Designing a minibinder against a response regulator from Bacteroidia

Target sequence: MADENNTLLYVDDESINLMLFDKLFSKNYNVITAESGFKALDLMQKHPEIKLIFSDMKMPEMNGIEFIKKAQQQYSDKCYYIISGYEINDEIDEALTKGLISDYFKKPFNMVELNNAIQKNLEQ

Starting binder sequence: QQQQQRSSKRRRRKLRLLRALRRQFQQQLREAARKGNTRKARRQMREQRREIRVVEELIRQVERSQ

Predicted starting complex, target first:
Amino acid sequence: MADENNTLLYVDDESINLMLFDKLFSKNYNVITAESGFKALDLMQKHPEIKLIFSDMKMPEMNGIEFIKKAQQQYSDKCYYIISGYEINDEIDEALTKGLISDYFKKPFNMVELNNAIQKNLEQ
Amino acid sequence: QQQQQRSSKRRRRKLRLLRALRRQFQQQLREAARKGNTRKARRQMREQRREIRVVEELIRQVERSQ
Repeated sequence: MADENNTLLYVDDESINLMLFDKLFSKNYNVITAESGFKALDLMQKHPEIKLIFSDMKMPEMNGIEFIKKAQQQYSDKCYYIISGYEINDEIDEALTKGLISDYFKKPFNMVELNNAIQKNLEQ
Repeated sequence: QQQQQRSSKRRRRKLRLLRALRRQFQQQLREAARKGNTRKARRQMREQRREIRVVEELIRQVERSQ
């Protein structure tokens, strides 16, 4: 029986990054990808089984924090993470302090770090 | 012409990211190998070799695209 807590959403405007995440994580998880925050919000409505959300920070029109703020308004029971190629800044720091996001990861993302975060959440 | 230059710049950025990730996975593979020949270490190495193959496939895909 598939574990509903194993469904991940990855949000990134770069198609190669979506493909990379999907290929690396689909062996062990159900992976849904979205090319924007807008598409991600639509998918979250259609897929209530999504439990963990990983978002790129820099995206056109709606950045990762903006996306997560909107998602949290309706889906506050899910876990949110930022993956970014940029150094941690005041916006990400504030999001961590306020509990808007559970953690932050650098690009290129580290499989060990991400798997640890996913497994920690699944043990809850 | 401008479109070609922008496309080439994005392609180089994608390759740089993928090659950095490949180096990271290769380093993790070497670290796993240094832990000895246990069942756990062999499983970790097998998984990391798969991850390297995934990245190498995507590098080839990017290199073939114009």

All structures and binding outcomes here are computed, and none has been tested by experiment.

1. How do the binder replacements Leu17Val and Leu58Tyr compare with the starting design, the first reference? Computed binding goes down, and the reference stays. Leu17 in binder helix 1 lies against target Lys107 and Pro108, while Leu58 in helix 2 meets target Ile16, Met19, Leu20 and Lys23. The mutant has no reliable placement, so either the shorter valine or the bulkier tyrosine could be responsible.

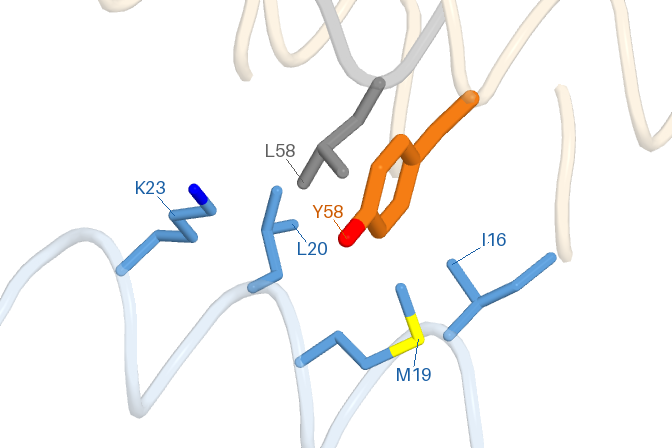
Leu58Tyr near target Ile16, Met19, Leu20 and Lys23, with the old side chain gray, the new one orange and target residues blue. Throughout, dashed lines are the polar contacts of just the one model drawn; the description keeps to bonds found in a majority of the models.

2. What does Val54Ala do in helix 2? It is predicted to boost binding greatly, and this mutant becomes the reference. Alanine keeps valine's contacts with target Lys23 and Leu24, but the binder shifts. Its Arg13 gains a salt bridge with target Glu14 and its Leu18 reaches target Ile16, while its Leu21 loosens. The smaller side chain probably lets the helices settle more favorably.

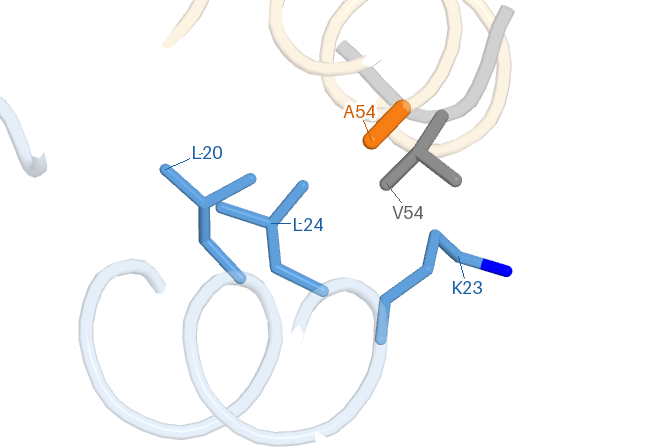
Val54Ala beside target Leu20, Lys23 and Leu24.

3. What follows from pairing Phe25Leu with Glu51Asp? The predicted effect is strongly negative, so neither is kept. In the reference, Phe25 of helix 1 covers target Leu20, Pro108 and Phe109, and Glu51 of helix 2 touches target Leu24 and hydrogen-bonds to the backbone of target Met111. Both replacements shorten the binder's reach, which may explain why no dependable complex emerges.

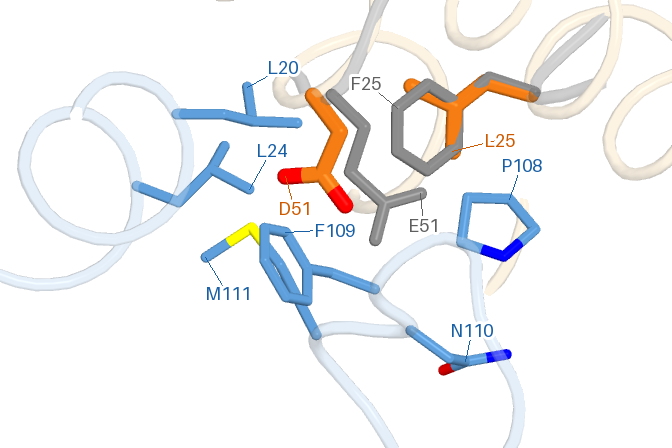
Phe25Leu and Glu51Asp laid onto the earlier pose, with target Leu20, Leu24 and Pro108 through Met111.

4. How does Leu21Tyr fare in helix 1? The mutant is predicted to bind better and takes over as the reference. Leucine only grazes the target, whereas tyrosine rests against target Leu20, Pro108 and Phe109, suggesting that the ring fills spare room on this nonpolar surface. The binder shifts, and its Lys14 forms a salt bridge with target Glu14.

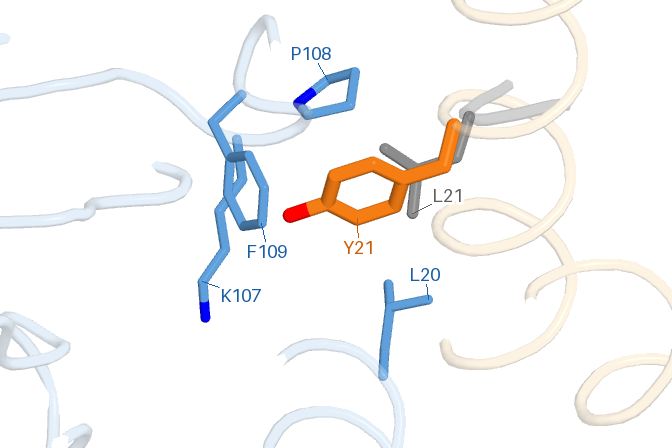
Leu21Tyr with target Leu20, Lys107, Pro108 and Phe109, the old binder laid onto the new pose.

5. What happens with Phe25Tyr and Leu58Phe together? Computed binding drops steeply, and the reference is unchanged. Tyr25 retains contact with target Leu24 and Met111 and adds a hydrogen bond to the backbone of target Phe109. Phe58 has the same neighbors as leucine. Its ring may fit poorly, but the contacts do not account for the drop.

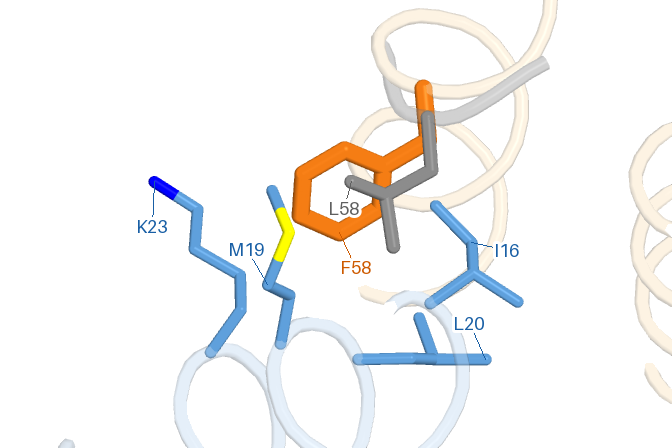
Leu58Phe among target Ile16, Met19, Leu20 and Lys23.

6. Where do Leu18Phe and Phe25Val, both in helix 1, take the design? They are predicted to diminish binding sharply and are discarded. In the reference, Leu18 touches target Ile16, and Phe25 touches target Leu24 and Met111. The mutant cannot be docked with confidence. Crowding at binder position 18 and lost surface at 25 are both plausible causes.

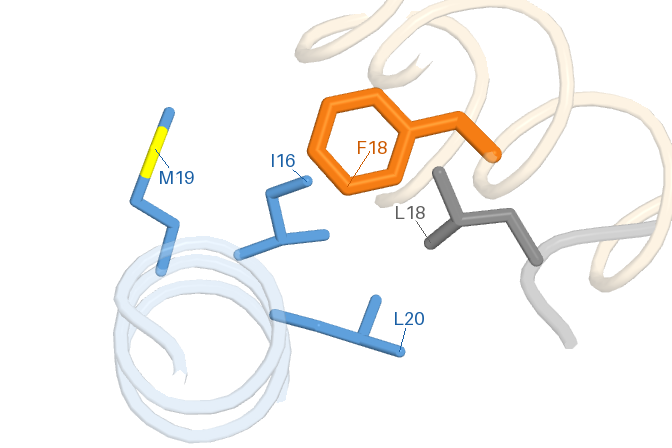
Leu18Phe near target Ile16, Met19 and Leu20.

7. What is the effect of Tyr21Thr with Glu47Asn? The mutant is predicted to bind far worse, leaving the reference in place. Threonine only brushes target Leu20 and Pro108 and loses tyrosine's contact with target Phe109. In helix 2, position 47 trades a faint contact with target Lys27 for one with target Val112 as the binder moves. Losing the ring is the likelier cause, though it is not isolated here.

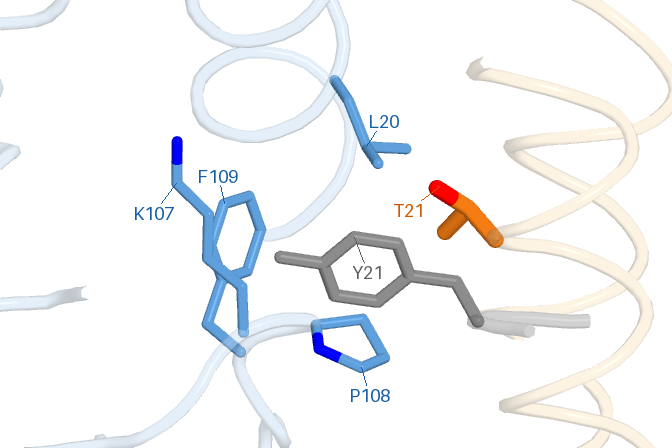
Tyr21Thr with target Leu20, Lys107, Pro108 and Phe109.

8. What comes of Val62His, near the end of helix 2? Computed binding falls a long way, and valine stays. Valine sits against target Ile16, which histidine scarcely reaches, and binder Lys14 loses its packing against target Glu14. In this pose, a polar ring seems a poor substitute for a compact nonpolar contact.

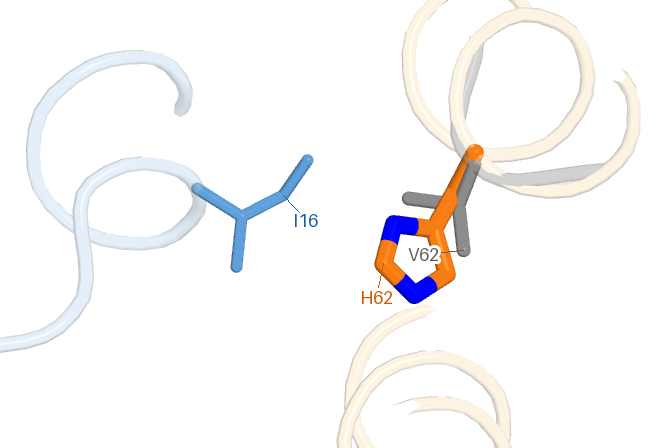
Val62His beside target Ile16.

9. How does the binder respond to Lys14Trp and Phe25Trp in helix 1? The predicted effect is negative, and neither is retained. Trp14 exchanges the salt bridge with target Glu14 for a hydrogen bond. Trp25 leaves target Met111 and spreads over target Leu20, Leu24, Pro108 and Phe109. The binder shifts, and its Gln24 loses a hydrogen bond to the backbone of target Phe109, so the bulk may displace useful contacts.

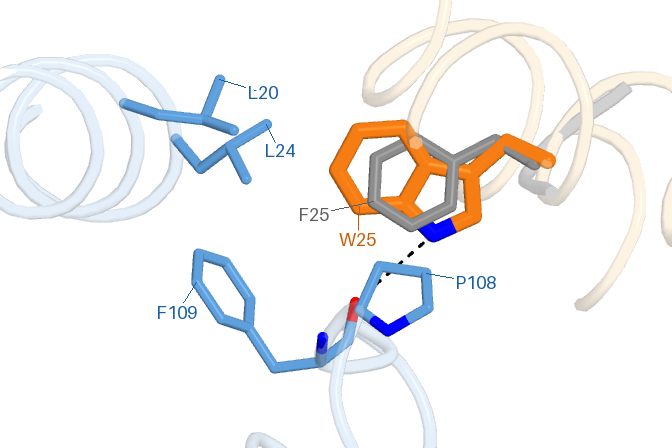
Phe25Trp with target Leu20, Leu24, Pro108 and Phe109, the old binder laid onto the new pose.

10. What about Leu18Val with Leu58Phe? This pair is predicted to diminish binding severely, and the reference holds. Both original leucines contact target Ile16, and Leu58 also meets target Met19, Leu20 and Lys23. No trustworthy pose is found. The recurrence of Phe58 casts suspicion on it, although the shorter Val18 could also matter.

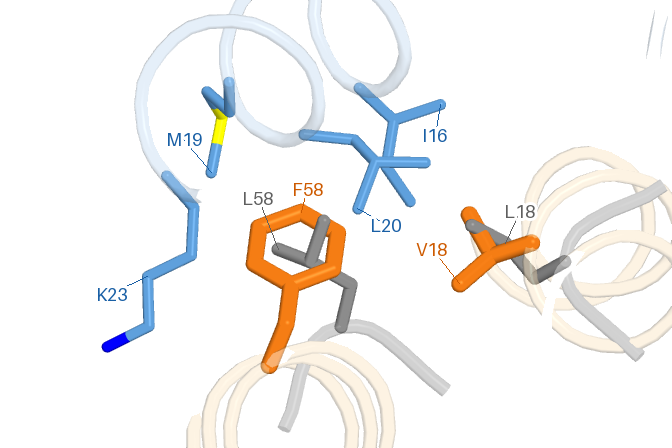
Leu18Val and Leu58Phe near target Ile16, Met19, Leu20 and Lys23.

11. What does Glu57Asp do in helix 2? Computed binding is essentially unchanged, so glutamate remains. It forms a salt bridge with target Lys23, while the shorter aspartate makes no lasting target contact. That bridge apparently contributes little.

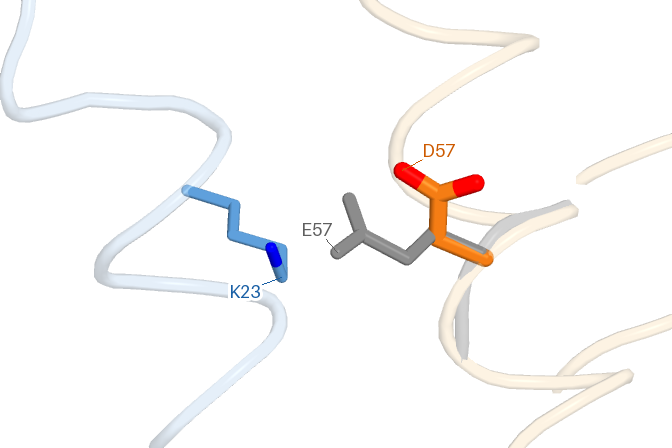
Glu57Asp near target Lys23.

12. How do Gln28Ile and Leu58Thr perform together? The mutant is predicted to bind much worse and is set aside. Isoleucine cannot reproduce the hydrogen bond from Gln28 in helix 1 to target Asn110, and threonine brings a hydroxyl to the largely nonpolar site around target Leu20. Without a credible complex, their effects cannot be separated.

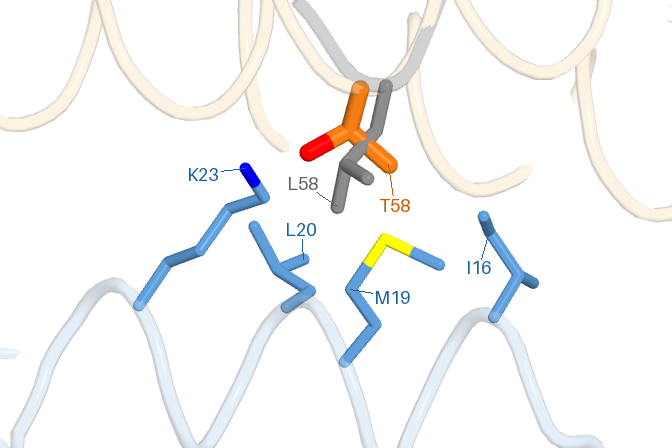
Leu58Thr among target Ile16, Met19, Leu20 and Lys23.

13. What results from Lys14Trp with Gln61Arg? The predicted effect is neutral, and the reference stands. Trp14 again hydrogen-bonds to target Glu14 in place of the salt bridge, while Arg61 in helix 2 firms up a weak contact with target Met19. Unless arginine compensates, Trp14 is tolerated, which points toward Trp25 as the problem in mutant 9.

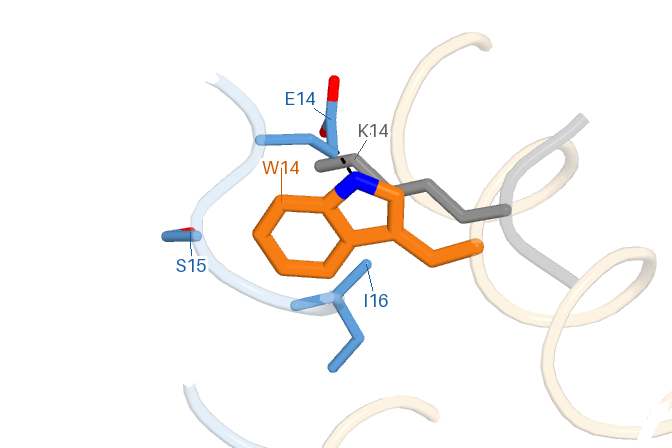
Lys14Trp beside target Glu14, Ser15 and Ile16.

14. What does Leu58Pro do to helix 2? Computed binding holds about level, and leucine is kept. Proline preserves the contacts with target Ile16, Met19, Leu20 and Lys23, though binder Gln24 and Gln28 lose hydrogen bonds. Proline usually strains a helix, but its compact nonpolar ring may suit this site better than an aromatic or polar group.

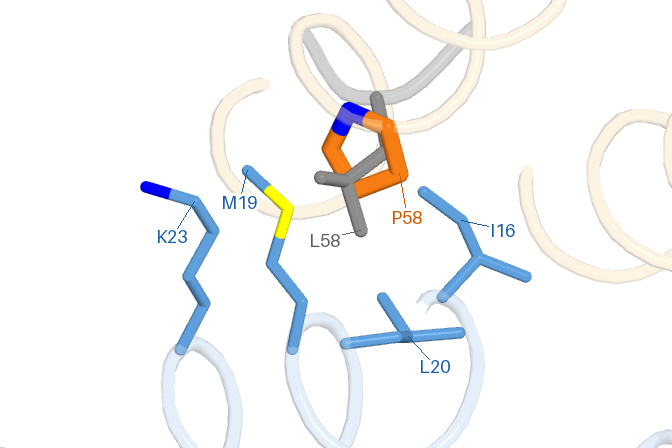
Leu58Pro among target Ile16, Met19, Leu20 and Lys23.

15. How does Phe25Tyr fare alongside Gln28Arg? The pair is predicted to boost binding and gives the new reference. Position 25 moves from target Leu24 and Met111 to target Pro108 and Phe109, hydrogen-bonding to the latter's backbone. Position 28 leaves target Asn110 for a hydrogen bond to the backbone of target Pro108. As the binder shifts, its Tyr21 also bonds to target Asn17. Gripping the target's loop probably helps, though neither replacement earns sole credit. Tyrosine's presence here further implicates Phe58 in mutant 5.

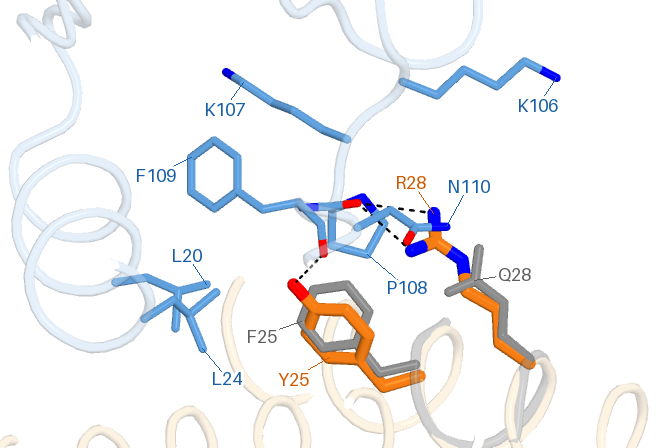
Phe25Tyr and Gln28Arg with target Leu20, Leu24 and Lys106 through Asn110, the old binder laid onto the new pose.

16. What changes with Arg50Ile in helix 2? The mutant is predicted to bind about equally well and is not adopted. Arginine skims target Leu24 and Met111, whereas isoleucine settles against that methionine. Binder Ala54 loses touch with target Leu24 and binder Tyr21 stops packing against target Asn17, perhaps offsetting the new contact.

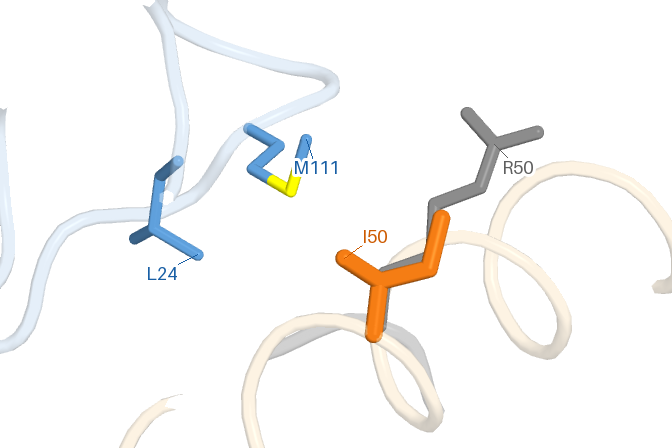
Arg50Ile near target Leu24 and Met111.

17. What does Val62His do in the current reference? Computed binding hardly moves, and valine remains. Here valine is only marginally in contact with target Ile16, while histidine reaches target Ile16 and Met19. The contrast with mutant 8 suggests that the cost of this replacement depends on how the binder sits.

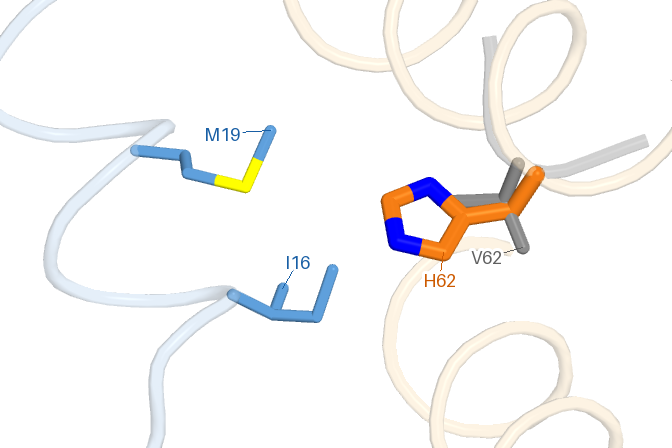
Val62His beside target Ile16 and Met19.

18. What follows from Arg28Asp with Arg43Glu? The predicted effect is negligible, so both arginines stay. Asp28 gives up the contact with target Pro108, and Glu43 in helix 2 loses arginine's hydrogen bond to target Asn116. Neither bond seems essential, hinting that Tyr25 matters more than Arg28 in mutant 15.

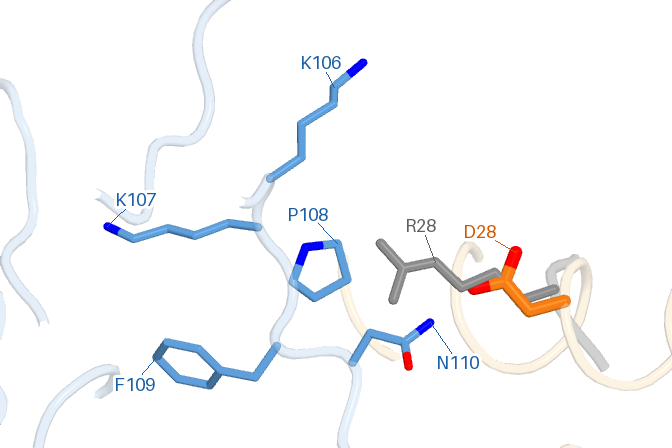
Arg28Asp near target Lys106 through Asn110.

The best design overall is mutant 15, which carries Leu21Tyr, Phe25Tyr, Gln28Arg and Val54Ala. It has a confidently modelled interface and is predicted to bind far better than the starting design.

Final binder sequence: QQQQQRSSKRRRRKLRLLRAYRRQYQQRLREAARKGNTRKARRQMREQRREIRAVEELIRQVERSQ

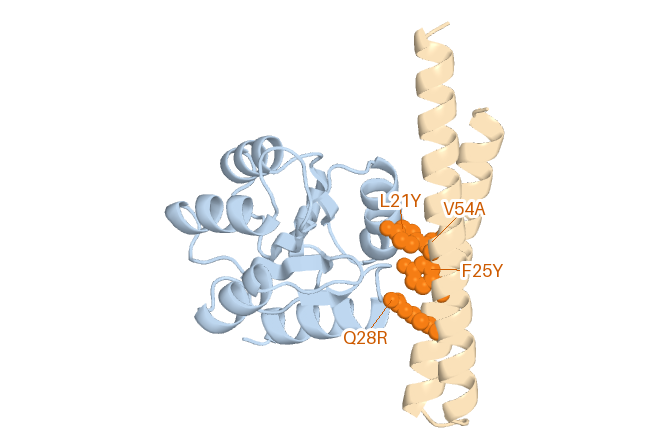
The final complex, with the target pale blue, the binder pale orange and side chains that differ from the start as orange spheres.

Against this target, the predictions favor aromatic side chains at binder positions 21 and 25, covering target Leu20, Pro108 and Phe109, with tyrosine hydroxyls available for hydrogen bonds. They favor a small residue at binder position 54, against target Lys23 and Leu24, and a nonaromatic, nonpolar one such as leucine at 58, against target Met19 and Leu20. Binder Leu17, Leu18 and Glu51 are worth preserving, although they are only ever replaced in pairs. Polar contacts from binder positions 14, 28, 43 and 57 appear more dispensable.

The predictions disfavor mutants with threonine at binder position 21, with leucine, valine or tryptophan at 25, or with an aromatic residue or threonine at 58, though each comes with a second replacement. Histidine at 62 is best avoided where valine sits firmly against target Ile16.